# Mutating a nanobody against a cytochrome c domain-containing protein

The target was a cytochrome c domain-containing protein from Saprospirales.

Target sequence: MKWKTPILLISLLSLLIWISCRDDPYKQGRILYQNFCASCHMDDGSGLQGVMPPLANADYVAENQDRLACIIRYGMEGPVVVNDTTYNQQMAGIPQLTDFEVTNIINYINHSWGNDYGYMPYADVKAALEECKP

Starting nanobody, numbered sequentially rather than by an antibody scheme: EVQLVESGGGLVQPGGSLTLSCAASGSTFSFNIMAWYRQAPGKKRELVAGISDDLIPGYMDSVKGRFTISRDNAKNSVYLQMNSLRAEDTAVYYCAALVQGPGPYIYWGQGTLVTVSS

Structure prediction before any mutation:
Amino acid sequence: MKWKTPILLISLLSLLIWISCRDDPYKQGRILYQNFCASCHMDDGSGLQGVMPPLANADYVAENQDRLACIIRYGMEGPVVVNDTTYNQQMAGIPQLTDFEVTNIINYINHSWGNDYGYMPYADVKAALEECKP
Amino acid sequence: EVQLVESGGGLVQPGGSLTLSCAASGSTFSFNIMAWYRQAPGKKRELVAGISDDLIPGYMDSVKGRFTISRDNAKNSVYLQMNSLRAEDTAVYYCAALVQGPGPYIYWGQGTLVTVSS
Repeated sequence: MKWKTPILLISLLSLLIWISCRDDPYKQGRILYQNFCASCHMDDGSGLQGVMPPLANADYVAENQDRLACIIRYGMEGPVVVNDTTYNQQMAGIPQLTDFEVTNIINYINHSWGNDYGYMPYADVKAALEECKP
Repeated sequence: EVQLVESGGGLVQPGGSLTLSCAASGSTFSFNIMAWYRQAPGKKRELVAGISDDLIPGYMDSVKGRFTISRDNAKNSVYLQMNSLRAEDTAVYYCAALVQGPGPYIYWGQGTLVTVSS
């Protein structure tokens, strides 16, 4: 009786832990991306060739990870080459996003649509944003 | 405030042509990108074509070769020439404009219905 009760409690706790581990670690980044980025870069990160650069399978994004935080906060101007296409449009920044929100967006981009650009730590984003000037 | 007014929608036969127009009015703005979106019944709104303020056009694959986007920066207007129309082009077409400045902001028009039917 007493021994079977602890085994049942351990099993229930283990199931709860497994349910929690199935949460999407990039959910908050996806919601932020959908609200602030997807109207231009599309839900699938494809952009529009010649007008809005892709984020999916994008060499510029892969090669410029340390610039992404500043680009999201303050924007960028062209010209920029992404996957051999030149884009010369301004991208407006989103200065209302917090350092944490910027980090979540970057990690969503880095791990979506077949991307594997690596994990971006919050501390690196915070440090980069302290160094950016518009 | 900025208002976008679409015109030119209507009923057209398959293989026909239609020209959509969109004029922006309100305070003086320079729009980085002007675009056309469409929403078919029961579907998400989808991008159709966009054009930058330096007149570089872009098209989704479903309309390449059939649709031509253009803009007149002096009039803050964008146009969509739609040729070789198909039944699947039936949708409400929305004009969109991005305002230059801090933060991404998109202004939307009210939409104009295009119906392609025999």

Every structure and binding effect described here was predicted by computation, not measured.

Candidate 1. Against the starting nanobody, its parent, the P57W/G58Q/L98I variant lost heavily on predicted affinity. In the binder's CDR2, P57 and G58 had grazed target Q49 and V51, while L98 in CDR3 had rested on target C40. The variant could not be placed reliably on the target. Two larger side chains may have crowded CDR2, but no single mutation could be blamed.

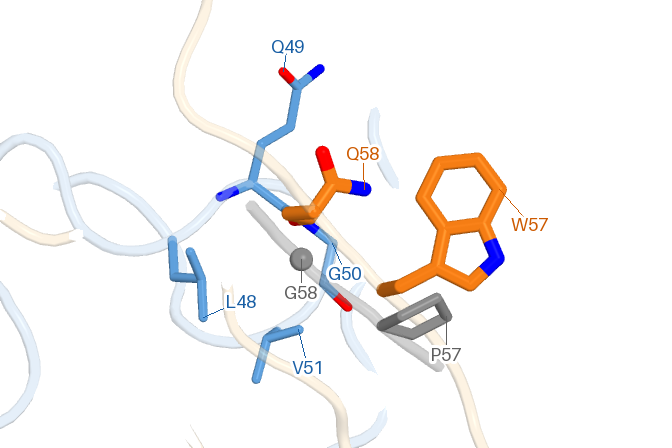
G58Q and P57W near target L48, Q49, G50 and V51, with old side chains in gray, new ones in orange and target residues in blue. Dashes in these pictures mark polar contacts in a single prediction; only those that persist from model to model count as bonds in the text.

Candidate 2. With S52T/I56T/G101S, the binder was predicted to hold the target more firmly. S52 had hydrogen-bonded to target Q89; T52 gave up that bond but packed against both Q89 and target V51, plausibly helped by its extra methyl group. The smaller T56 settled onto target G50, which I56 had only brushed. S101 made no lasting contact. Closer CDR2 packing was the likely benefit, and this candidate became the parent.

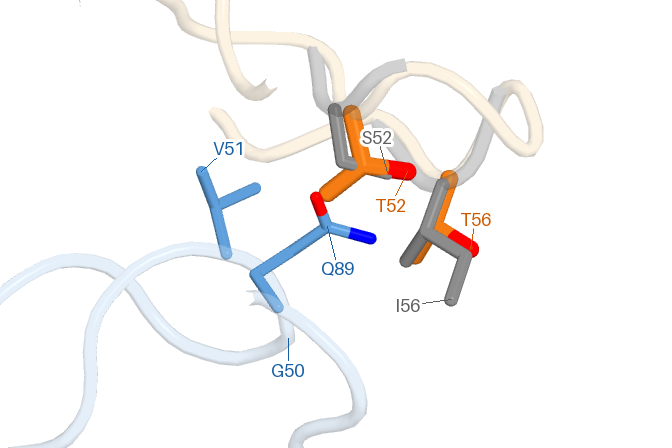
S52T and I56T beside target G50, V51 and Q89.

Candidate 3. The complex bearing G50M/G58M/Y59L/V99G was predicted to be far looser than the parent's. Binder G50, G58 and Y59 had all lightly touched target L48, and V99 had skimmed target A92. No dependable binding mode emerged. Glycine lets a backbone approach another surface closely, so two long methionines may have held CDR2 away.

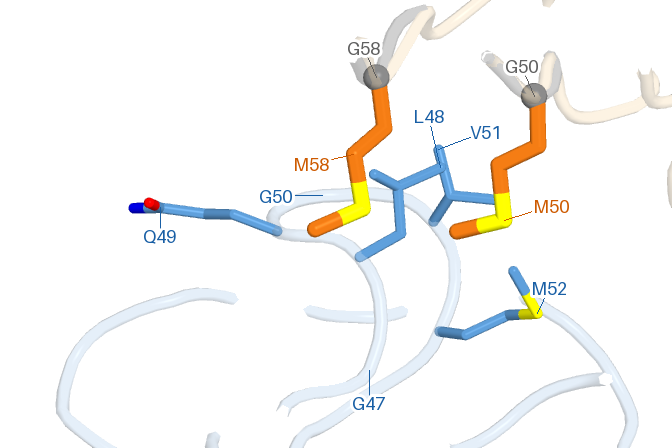
G58M and G50M, laid onto the parent's pose, beside target residues G47 to M52.

Candidate 4. The L98F/Q100L/P104L variant beat the parent on predicted affinity. F98 kept the contact with target C40 and also reached target M52, both sulfur-containing residues that suit an aromatic ring. L100 lay against target Q90 as Q100 had, and L104 brushed target S39 and A92 where proline had made no stable contact. Binder I33 also gained packing on target M52. The added nonpolar contact probably helped, and all three mutations were carried forward.

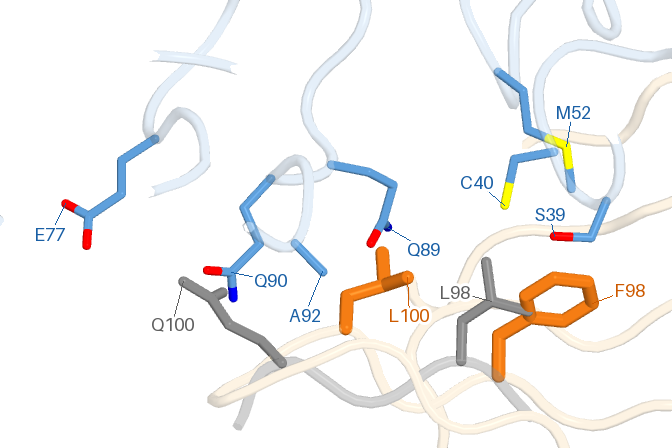
Q100L and L98F among target residues including C40, M52, Q90 and A92.

Candidate 5. With S30I/V99L/S101T/G103R, the binder was expected to hold the target about as firmly as the parent did. Positions 30 and 99 stayed out of steady contact. T101 formed a hydrogen bond to target Q90, while R103 merely grazed target A92 and Q96. The new bond may have done little more than replace one to water. The parent was retained.

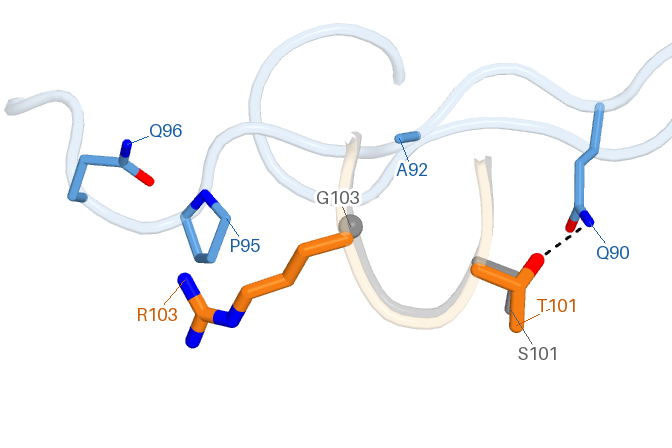
S101T and G103R near target Q90, A92, P95 and Q96.

Candidate 6. The modelled complex with the G50T/T52D/G58S binder was much looser than with the parent. T52 had packed against target V51 and Q89, and the two glycines had lain close to target L48 and V51. The new contacts could not be established. Burying a charged aspartate beside valine would be costly, and even small side chains may not have fitted where the glycines sat.

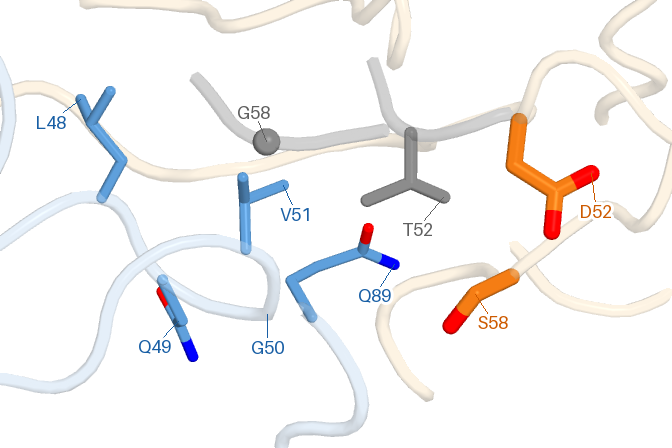
T52D and G58S beside target L48, Q49, G50, V51 and Q89.

Candidate 7. The N32S/P57I/G58Y/L104V variant fell far behind the parent on computed affinity. All four original residues had made only light contacts: N32 of CDR1 with target Q89, P57 and G58 around target Q49 and V51, and L104 with target S39 and A92. As with each earlier replacement of G58, no reliable complex was found, suggesting that a residue can matter for the space it leaves.

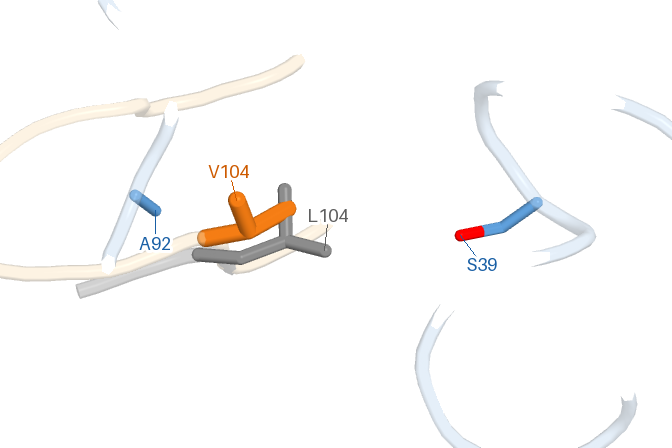
L104V, superimposed on the parent's pose, near target S39 and A92.

Candidate 8. With T28N/F98L/P102G/G103E, the binder gripped the target more firmly in the prediction. G102 made a backbone-to-backbone hydrogen bond with target G93, and the unchanged L100 made another with target A92. Exchanging rigid proline for glycine may have freed CDR3 to align with this stretch. E103 packed on target P95, while N28 made no steady contact. The restored L98 touched target C40 and M52 only lightly, and binder M60 lost its packing on target L48, but framework Y37 and L47 gained packing on target S39 and M52, respectively. This candidate became the parent.

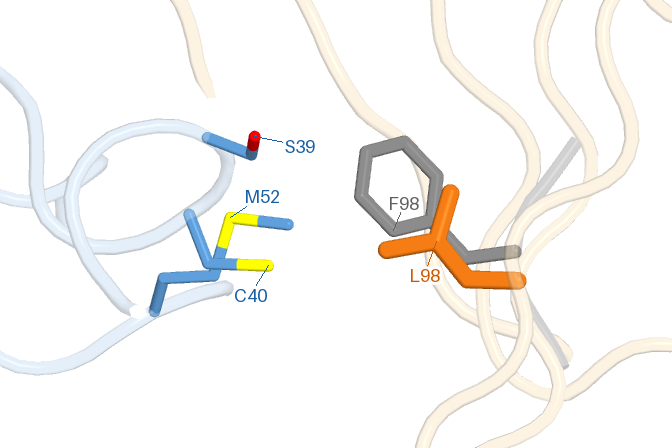
F98L beside target S39, C40 and M52.

Candidate 9. The complex carrying G58N/Y59N/L98H was expected to be far looser than the parent's. G58 and Y59 had bordered target L48, and L98 had bordered target C40 and M52. The variant had no trustworthy placement. Three polar side chains were probably poor partners for these largely nonpolar neighbours, and G58 had again been replaced.

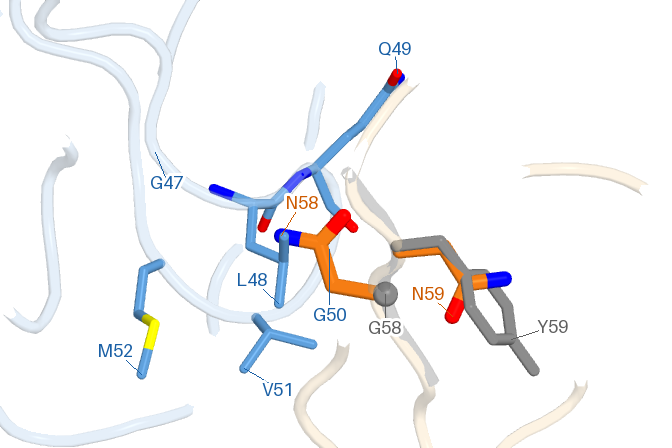
G58N and Y59N, laid onto the parent's pose, beside target residues G47 to M52.

Candidate 10. Against the parent, the N32R/D54S/G102E variant lost on predicted affinity. E102 kept the backbone bond to target G93, so that bond did not require glycine. R32 grazed target Q90 instead of Q89, and S54 lost a faint contact with target N88. The cost seemed to lie at unmutated binder residues: D53 lost its hydrogen bond to target Q89, and L100 lost both its bond and its packing with target A92.

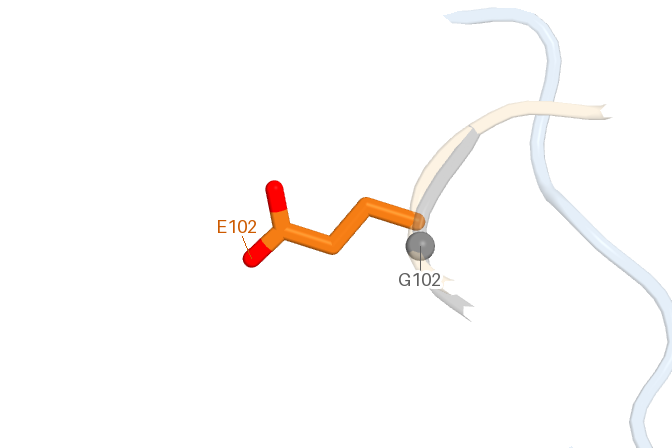
G102E, with no target residue close enough to be drawn.

Candidate 11. With D53Y/Y59T/S101Q, the binder was predicted to hold the target much less firmly. The carboxylate of D53, a good partner for a glutamine amide, had hydrogen-bonded to target Q89, whereas Y53 found no stable contact. T59 still skimmed target L48, and Q101 drifted from target Q90. The backbone bond between L100 and target A92 also disappeared, as did framework packing on target S39 and M52. Renewed packing of binder M60 on target L48 evidently did not compensate.

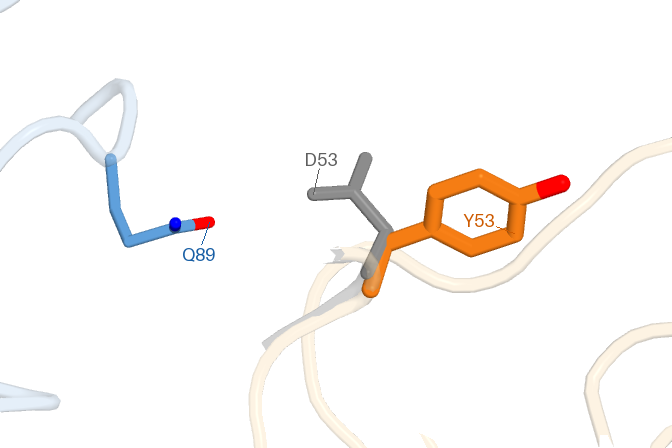
D53Y near target Q89.

Candidate 12. The computed complex with the I33N/T52L/E103I binder was far looser than with the parent. I33 had packed against target V51, M52 and Q89, T52 had shared two of those partners, and E103 had rested on target P95. No convincing arrangement remained, although G58 was intact. Asparagine may have spoiled the hydrophobic contact at position 33, or leucine may have overfilled position 52.

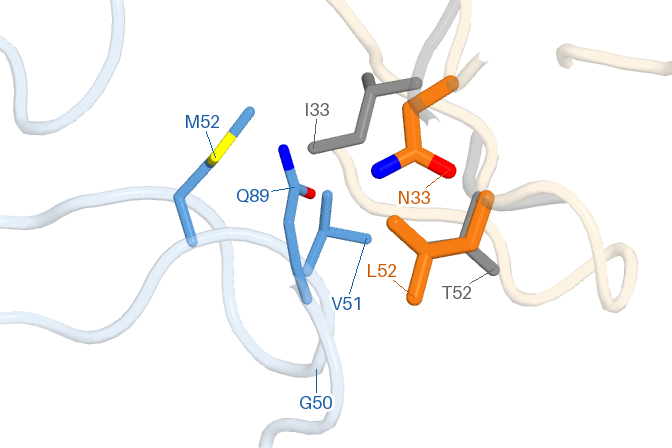
T52L and I33N beside target G50, V51, M52 and Q89.

Candidate 13. The T52V/G58Y/L100Y/E103Y variant lost to the parent by a wide margin on predicted affinity. Valine preserved the shape of threonine next to target V51 and Q89, but bulky rings replaced residues facing target L48, A92 and P95. With no reliable structure, crowding was only an inference, and the change at G58 prevented a separate verdict on the others.

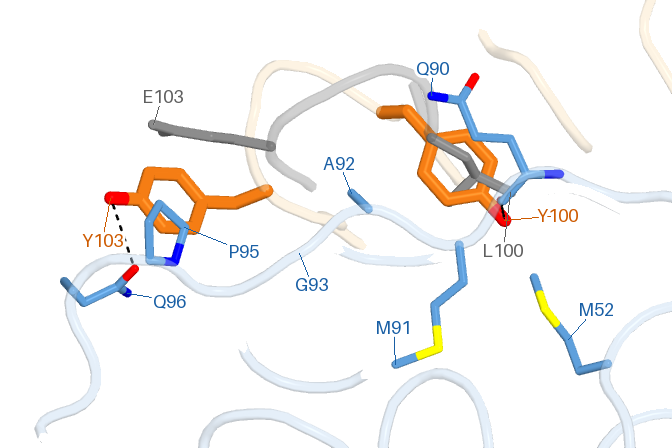
L100Y and E103Y among target residues including Q90, A92, G93 and P95.

Candidate 14. With I33F/D53S/P57H/S101H, the modelled hold on the target was much weaker. F33 still packed on target V51 and M52 but no longer on Q89, and S53 lacked the hydrogen bond to that same glutamine. H57 only grazed target V51, and H101 made no lasting contact. Binder L47, T52 and T56 lost packing on target M52, V51 and G50, respectively, as though the larger side chains had displaced their neighbours.

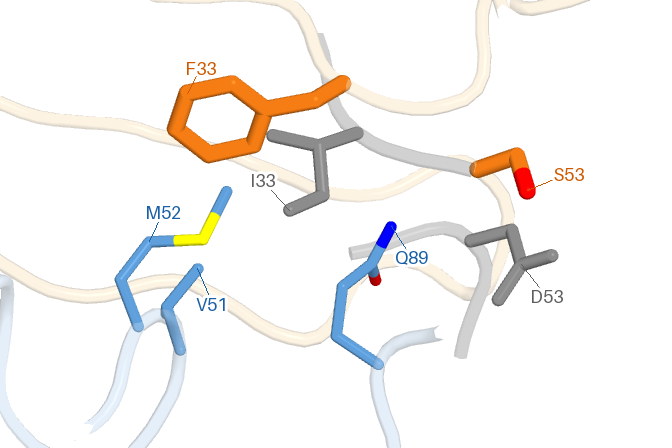
I33F and D53S beside target V51, M52 and Q89.

Candidate 15. The complex bearing N32Y/D54T/E103F was predicted to be much looser than the parent's. F103 rested on target P95 as glutamate had, but Y32 and T54 lost light contacts with target Q89 and N88. Next door, I33 lost its packing on target V51 and D53 its bond to target Q89, which probably mattered more. Framework K44 gained a salt bridge to target D43 without rescuing the candidate.

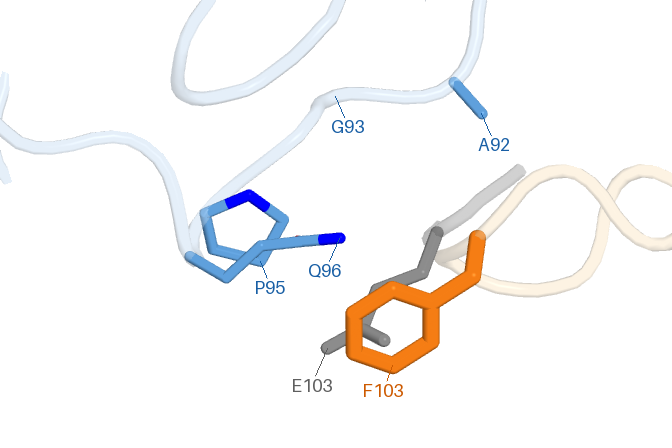
E103F near target A92, G93, P95 and Q96.

Candidate 16. The D54T/L100S/L104I variant trailed the parent on computed affinity. Both leucines had packed on target A92, whose methyl group suits a nonpolar partner. S100 instead hydrogen-bonded to target Q90, I104 made no steady contact, and T54 brushed target Q89. Both CDR3 backbone bonds, the D53 bond and the packing on target P95 were lost. New contacts from binder N32 to target Q89 and Q90, along with the K44 salt bridge, appeared to be a poor exchange.

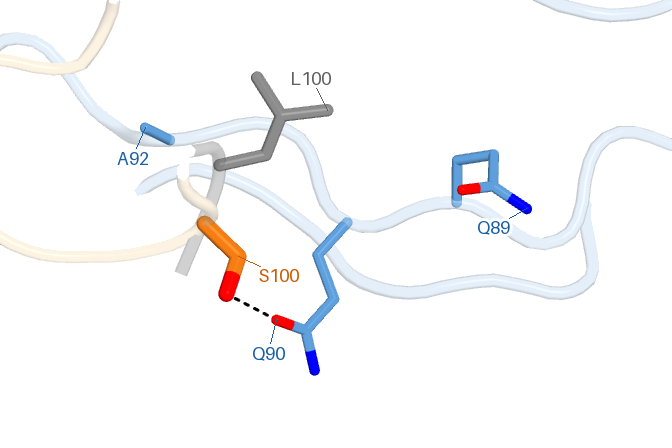
L100S beside target Q89, Q90 and A92.

Candidate 17. With T56I/S101R/E103R, the binder was expected to hold the target less firmly. I56 packed on target G50 just as threonine had, which pointed to CDR3 as the likelier cause. There, R101 found no stable partner, and R103 left target P95 to graze target A92 and Q96. Both backbone bonds and the packing of Y37 on target S39 were lost, although the K44 salt bridge formed.

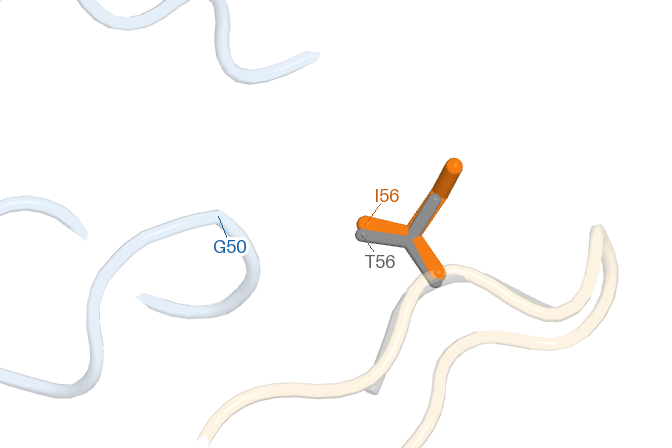
T56I beside target G50.

Candidate 18. The complex with the T56I/S101P/E103S/L104P binder was modelled as looser than with the parent. I56 again kept its contact with target G50. P101 made no steady contact, S103 no longer packed on target P95, and P104 only skimmed target A92 and its neighbours. Both CDR3 backbone bonds vanished, perhaps because two prolines constrained the loop. A hydrogen bond from binder N32 to the backbone of target Q90 and the K44 salt bridge did not make up the difference.

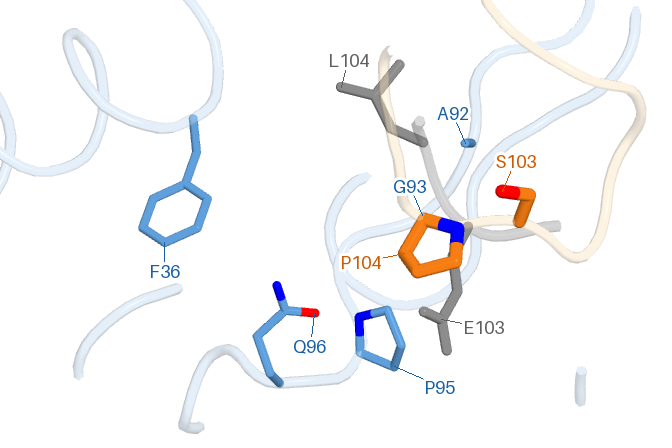
L104P and E103S near target F36, A92, G93, P95 and Q96.

The best design overall was candidate 8, which had a confidently modelled interface and was predicted to bind far better than the starting nanobody. It carried T28N/S52T/I56T/Q100L/G101S/P102G/G103E/P104L, with position 98 back at leucine.

Final sequence: EVQLVESGGGLVQPGGSLTLSCAASGSNFSFNIMAWYRQAPGKKRELVAGITDDLTPGYMDSVKGRFTISRDNAKNSVYLQMNSLRAEDTAVYYCAALVLSGELYIYWGQGTLVTVSS

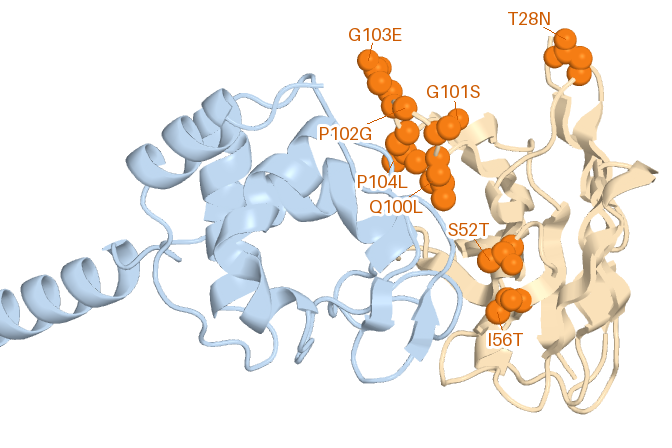
The whole final complex, with the target in pale blue, the binder in pale orange and side chains that differ from the start as orange spheres.

The predictions favored a binder that met target G50, V51, M52 and Q89 with compact side chains: a branched hydrophobic residue at 33, threonine at 52, and threonine or perhaps isoleucine at 56, together with aspartate at 53 to hydrogen-bond to target Q89. In the framework, Y37 bonded to the backbone of target S39, and nonpolar L47 covered target M42, L48 and M52. In CDR3, the favored arrangement paired the backbone at 100 and 102 with target A92 and G93, with leucines at 100 and 104 against that alanine and a side chain at 103, such as glutamate, able to lie on target P95.

The predictions most consistently disfavored replacing binder G58, and also went against candidates that replaced binder G50, I33, T52 or D53. Added arginines or prolines in CDR3 fared poorly when the backbone pairing was lost, and neither hydrogen bonds to target Q90 nor a salt bridge to target D43 made up for that loss. Because mutations always came in groups, each of these preferences remained an inference from combinations.